# Substitutions in a minibinder against bacterial ribonuclease Z

The binder covered a mostly helical surface of bacterial ribonuclease Z, where aromatic side chains lay among acidic and polar ones, with lysines nearby. All structures were computed, and each statement about binding is a prediction drawn from a modeled interface, not a measurement.

Target sequence: MKIKNKDNYVILADEYDDINDFVSFLEYQIPVKFKGQNVVLNLLDYKALTLDQLIMFMKVNTKHRATKQSFVIVTNTVNPDEIPVELVVVPTLQEGEDVVEMEEIERDLGF

Starting binder, 65 residues: MEEIIEKIREYIKNAPTPEEAIEIVREANEKYPRPHYSLRLVEEYRDDPEEIIEIMKFLLEELEQ

Co-folded model of the target and the binder:
């Protein structure tokens, strides 16, 4: 897994182009190794990611967001109108970083 | 799937070699492609027997719910 540490979030990306294994890997890694960190999940290397594959991240998303941390998915291959509202999905890394910063401000203000 | 669950329980109880954990996960993926079990987890922590036990406990909890 590629890890890029930033001041108030981490950017995670897969190395092995195996989405099923990556989802299962993150279901252990995120609550154990990245507890208390905001996560930007960079899936841009998956050039043909489907809605069904994106939804596989729902379990880890819900668990991580329940801890009051951001979980933002970056992909541009899935029609935004089809994405469940529980998933925060943006098409570029910059937008992912911007969403994390905005959510941090909202949490600091008590919203 | 009860067969895999029992192998995991036995692994946690006896704490044998990391290679045995890898084989259990590989067997589970061959017999039951859903849910997928990450071989990457057990292979990444091959040199850490205590972490492999925690990984196998995690997998057991996921299978038993």
């Amino acid at each position: 897994m590629k890890i890029k540490n930033k001041d108030n979030y981490v950017i995670l990306a897969d190395e092995y182009d195996d989405i099923n294994d990556f989802v299962s890997f993150l279901e252990y890694q995120i609550p154990v190794k990245f507890k208390g960190q905001n996560v930007v999940l960079n899936l841009l290397d998956y050039k043909a990611l489907t809605l069904d594959q994106l939804i596989m991240f729902m379990k880890v998303n819900t668990k991580h967001r329940a801890t009051k941390q951001s979980f933002v998915i970056v992909t541009n291959t899935v029609n935004p109108d089809e994405i469940p509202v529980e998933l925060v999905v943006v098409p570029t890394l910059q937008e992912g970083e911007d969403v994390v910063e905005m959510e941090e401000i909202e949490r600091d203000l008590g919203f | 799937m009860e067969e895999i669950i029992e192998k995991i329980r036995e692994y946690i109880k006896n704490a044998p070699t990391p290679e045995e954990a890898i084989e259990i996960v590989r067997e589970a993926n061959e017999k039951y492609p859903r849910p997928h079990y990450s071989l990457r987890l057990v292979e990444e922590y091959r040199d850490d027997p205590e972490e492999i036990i925690e990984i196998m406990k995690f997998l057991l909890e996921e299978l038993e719910q």

Each variant was compared with its parent sequence, the best design at that point.

## Helices 3 and 4 and the target's aromatic patch

E to V at position 51 reduced predicted binding. In the parent sequence, this helix 4 glutamate formed a hydrogen bond with target Y28 and a salt bridge with target K33. A valine side chain can make neither, a plausible cause, although the variant could not be placed reliably on the target.

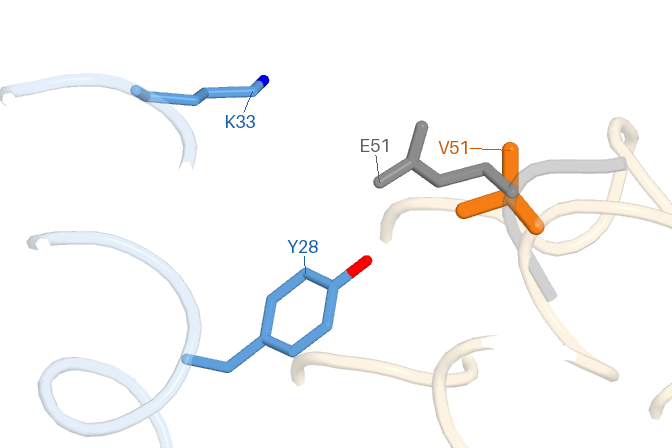
E to V at binder position 51 beside target Y28 and K33, with the old side chain gray, the new one orange and target residues blue. Here and below, any dashes link polar atoms that lie close in one sampled model; a bond that most other predictions lack is treated as absent in the text.

E to D at position 51 also lowered predicted binding. No dependable model of the complex emerged. Aspartate keeps the charge but is one carbon shorter, suggesting that reach toward target Y28 and K33 mattered.

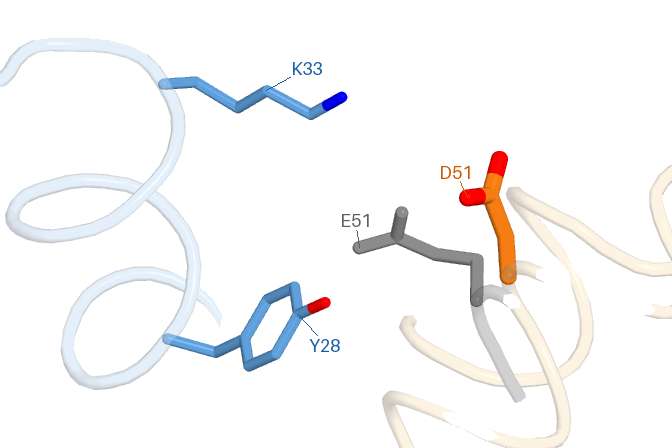
E to D at binder position 51, with target Y28 and K33.

Combining L to M at position 41, F to D at 58 and E to W at 62 reduced predicted binding. Binder L41, on helix 3, had rested against target F25, Y28 and Q29. On helix 4, F58 had covered target E27 and Y28, while E62 paired with target K59. Aspartate near target E27 might have been repelled, but the new arrangement was uncertain and no substitution could be singled out.

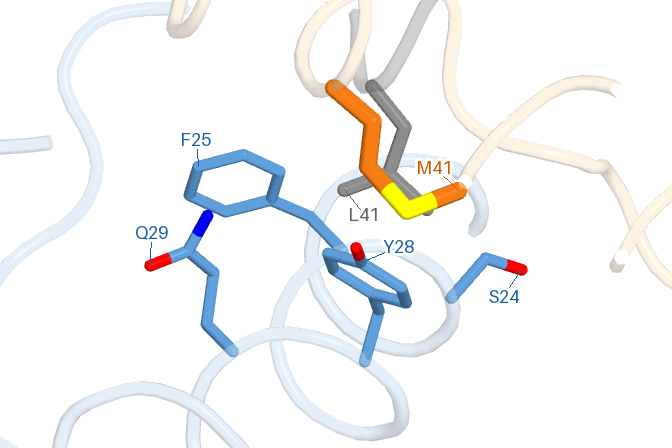
L to M at binder position 41, with target S24, F25, Y28 and Q29.

With L to F at position 41 alone, predicted binding fell. The variant's contacts could not be established, but the larger, rigid ring may have fitted poorly where leucine had met target F25, Y28 and Q29.

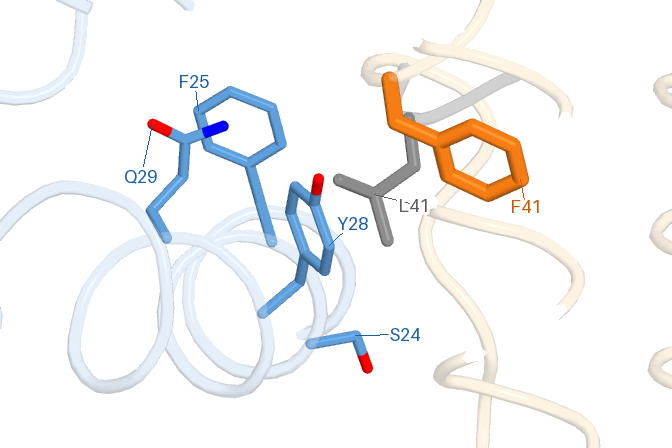
L to F at binder position 41, with target S24, F25, Y28 and Q29.

## The binder loop and the far end of helix 4

H to N at position 36 left predicted binding essentially unchanged, and was not kept. The loop histidine had touched target N20 and D21, whereas asparagine lay against N20 and hydrogen-bonded to its backbone. Binder R40 also gained contact with target F22. A backbone hydrogen bond between position 36 and target S24 persisted, which may explain the tolerance.

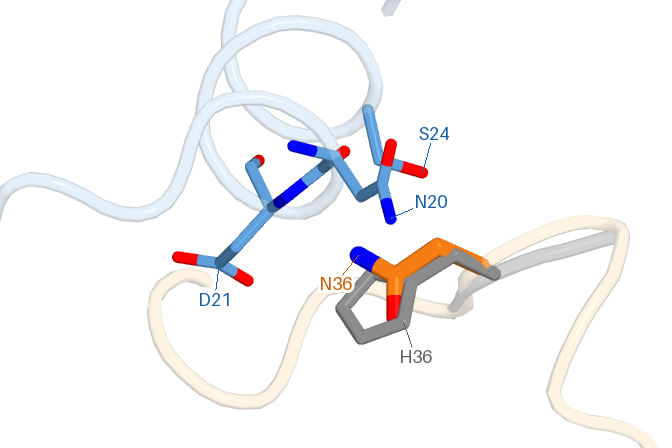
H to N at binder position 36, with target N20, D21 and S24.

F to G at position 58 reduced predicted binding. Glycine removed the ring that had covered target E27 and Y28, and it also tends to destabilize helices. Without a reliable bound structure, these explanations could not be separated.

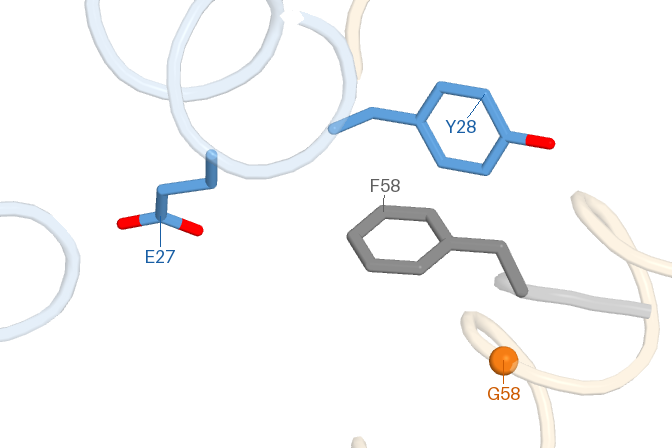
F to G at binder position 58, with target E27 and Y28.

After I to K at position 5, A to Y at 28 and E to K at 62, predicted binding stayed about the same. Binder positions 5 and 28, on helices 1 and 2, made no lasting target contact before or after. Binder E62 had paired with target K59 while lying near the like-charged target E27; lysine paired with E27 instead. Binder Y45 also gained packing against target Q29. Trading one salt bridge for another may have been an even exchange, and the parent sequence was retained.

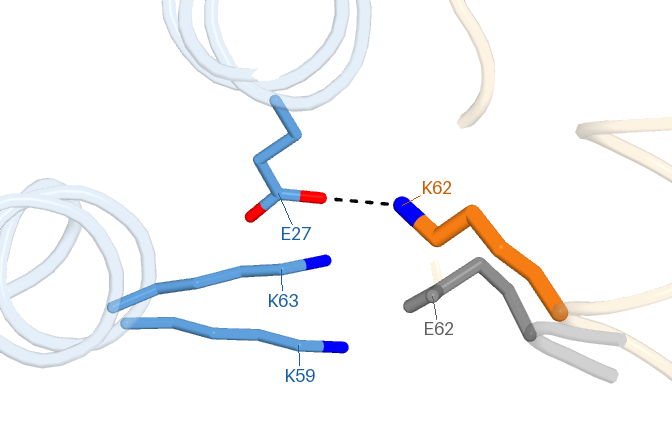
E to K at binder position 62, with target E27, K59 and K63.

## Around target D21 and S24

Together, R to G at position 34, Y to F at 37 and R to W at 40 improved predicted binding, and this variant became the parent sequence. In the binder loop, position 34 had no persistent target contact, and position 37 only grazed target D21 and S24, before and after. On helix 3, tryptophan gave up arginine's salt bridges to target D14 and D21, kept the packing against Y16, D21 and F25, and added a backbone hydrogen bond to D21. Binder Y45 gained packing against target Q29. The broad indole ring plausibly suited its aromatic neighbors, but the gain could be assigned only to the combination.

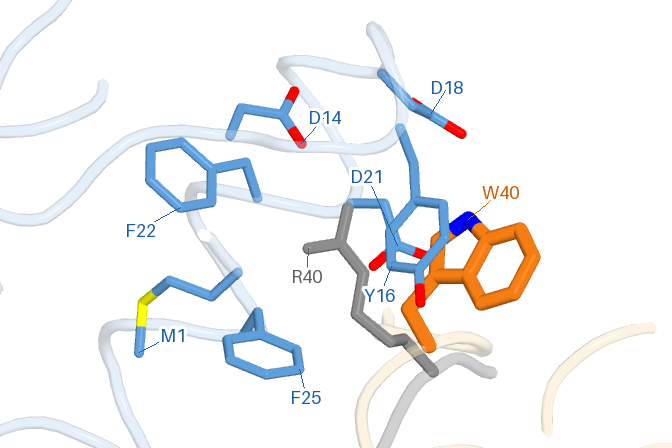
R to W at binder position 40, with target M1, D14, Y16, D18, D21, F22 and F25.

S to N at position 38 sharply reduced predicted binding. The loop serine had hydrogen-bonded to target D21 while tucked against S24 and F25. The variant had no trustworthy placement, but asparagine is also polar, so its greater size was a likely problem.

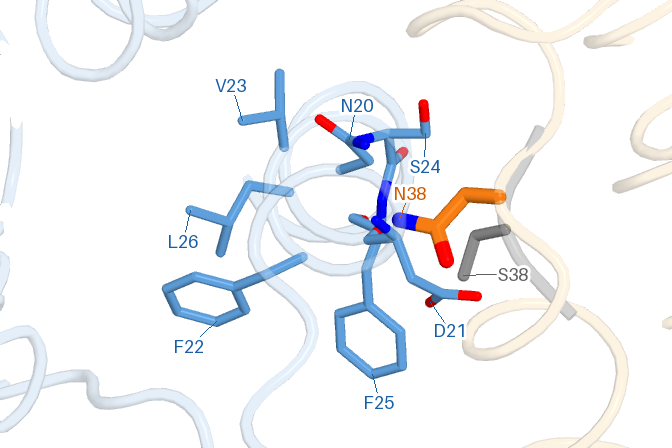
S to N at binder position 38, overlaid on the parent's pose, with target N20, D21, F22, V23, S24, F25 and L26.

W to K at position 40 made little difference to predicted binding, and tryptophan stayed. Lysine lost the contact with target F25 but preserved the packing against Y16 and D21 and the backbone hydrogen bond to D21. An aromatic ring thus appeared dispensable here, perhaps because a long, positive side chain also suited this acidic area.

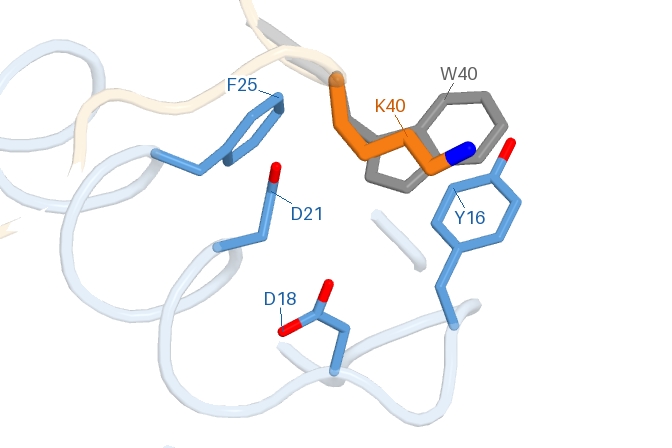
W to K at binder position 40, with target Y16, D18, D21 and F25.

L to Y at position 59 greatly improved predicted binding and was carried into the parent sequence. Leucine at this helix 4 site had made no stable target contact, and tyrosine only brushed target S24, too little to explain the gain. Elsewhere, binder P35 settled against target N20, V23 and M56, while binder E44 lost contact with target F25 and binder E51 lost its salt bridge to target K33. Tyrosine may have acted indirectly, by altering how the loop met the target.

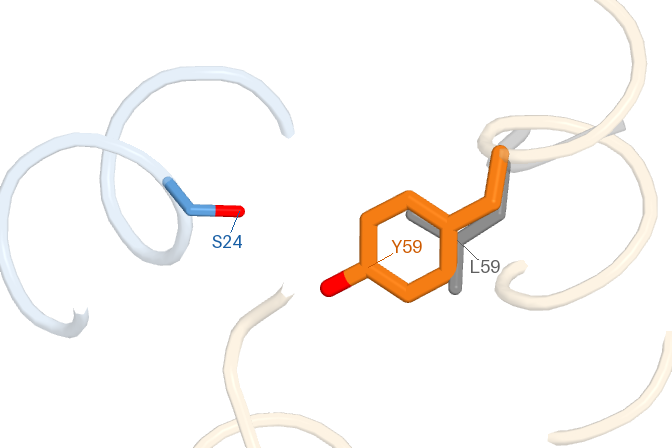
L to Y at binder position 59, with target S24.

## Across the helical face

Predicted binding dropped steeply with W to R at position 40, Y to F at 45 and F to E at 58. Arginine restored the salt bridges to target D14 and D21. Binder F45, lacking a hydroxyl, lost the hydrogen bond to target Q29 and only skimmed the surface, while binder E58 kept contact with target Y28 but not E27. Binder P35 also lost its packing, although binder H36 and E44 regained contact with target N20 and F25, respectively. Any of these losses could have contributed.

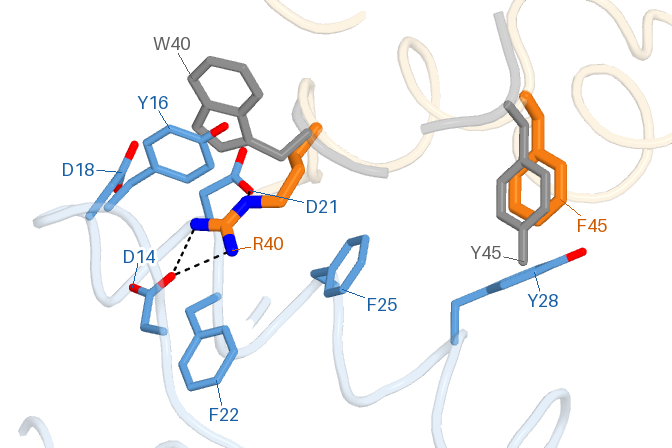
W to R at binder position 40 and Y to F at 45, with target D14, Y16, D18, D21, F22, F25 and Y28.

W to R at position 40, L to I at 41 and Y to F at 45 likewise greatly reduced predicted binding. Arginine again formed its salt bridges, and isoleucine touched the same target residues as leucine. Binder position 45 lost its hydrogen bond to target Q29, and positions 38 and 40 lost backbone hydrogen bonds to target S24 and D21, respectively, though binder P35 gained one to S24. The substitutions at 40 and 45, shared with the preceding variant, were both suspects, but neither was tested alone.

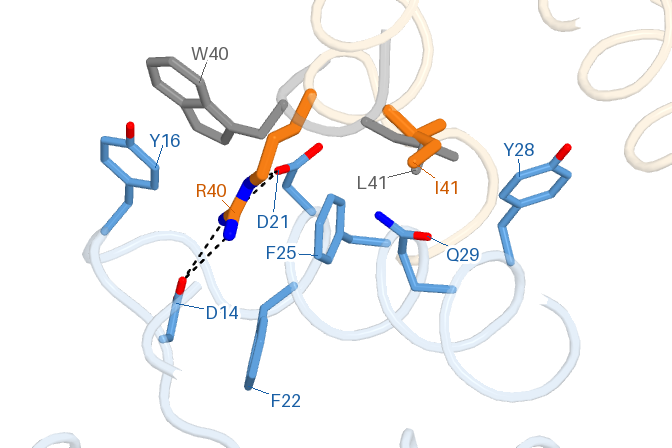
W to R at binder position 40 and L to I at 41, with target D14, Y16, D21, F22, F25, Y28 and Q29.

## The loop near target N20 and the adjoining helices

A variant with G to R at position 34, H to S at 36 and F to E at 58 showed much reduced predicted binding. In the parent sequence, G34 had lightly touched target N20, H36 had made a backbone hydrogen bond with target S24, and F58 had covered target E27 and Y28. The new contacts were uncertain. Losing the ring was a plausible contributor, given the earlier glycine result at 58, but the loop substitutions may also have mattered.

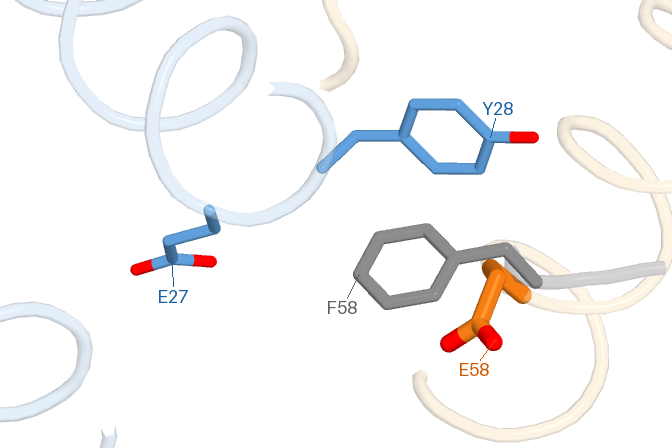
F to E at binder position 58, with target E27 and Y28.

G to S at position 34, L to M at 41 and Y to T at 59 lowered predicted binding by a wide margin. The complex could not be modeled with confidence. Binder G34 and Y59 had made only glancing contact with target N20 and S24, whereas L41 had sat on the aromatic patch. Removing the previously beneficial tyrosine probably contributed, though its share was unknown.

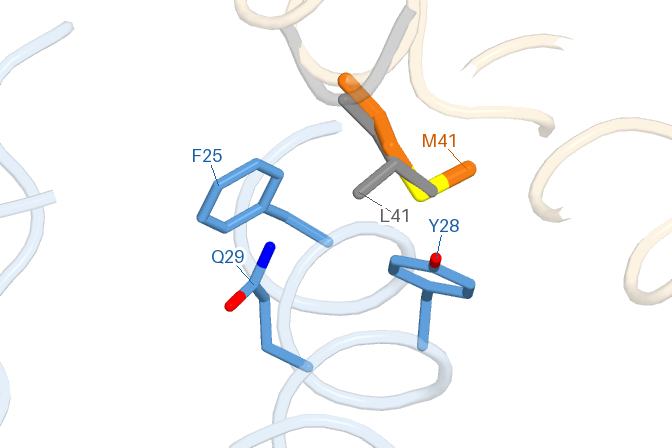
L to M at binder position 41, with target F25, Y28 and Q29.

P to Y at position 35 reduced predicted binding. Proline had nestled against target N20, V23 and M56, but tyrosine found no lasting contact. Renewed packing of binder H36 against target N20, and of binder E44 against target F25, apparently did not compensate. The compact proline ring may have both fitted this patch and steadied the loop.

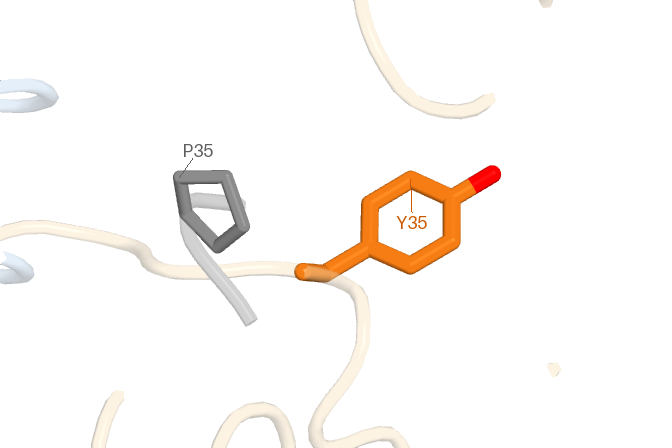
P to Y at binder position 35, with the parent binder overlaid on the new pose and no target residue near enough to draw.

## The interface as a whole

The best design carried R to G at position 34, Y to F at 37, R to W at 40 and L to Y at 59. Its predicted binding was greatly improved over the start, and its interface was modeled with confidence.

Final binder: MEEIIEKIREYIKNAPTPEEAIEIVREANEKYPGPHFSLWLVEEYRDDPEEIIEIMKFYLEELEQ

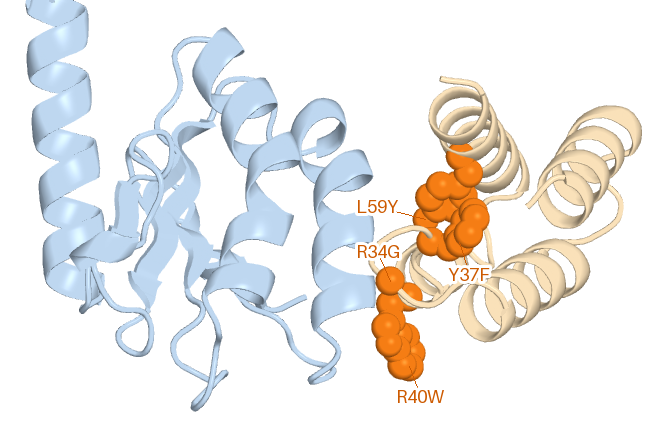
The final complex, with the target pale blue, the binder pale orange and side chains that differ from the start as orange spheres.

The predictions favored a binder that covered target F25 and Y28 with hydrophobic side chains: leucine at 41 and phenylalanine at 58, accompanied by I55, which was never varied. Around these, binder E51 reached target Y28 with a hydrogen bond, and binder Y45 bonded to target Q29, though its hydroxyl was never tested alone. In the loop, the predictions preferred proline at 35 against target N20, V23 and M56, and a small serine at 38 beside target D21 and S24. They strongly favored tyrosine at 59 despite its slight direct contact. Position 40 accepted tryptophan or lysine against target Y16 and D21, and position 36 accepted histidine or asparagine.

The predictions argued against bulkier side chains at binder positions 35, 38 and 41, shorter ones at 51, and loss of the ring at 58. Added salt bridges were no assurance of better predicted binding when packing and hydrogen bonds were lost alongside them.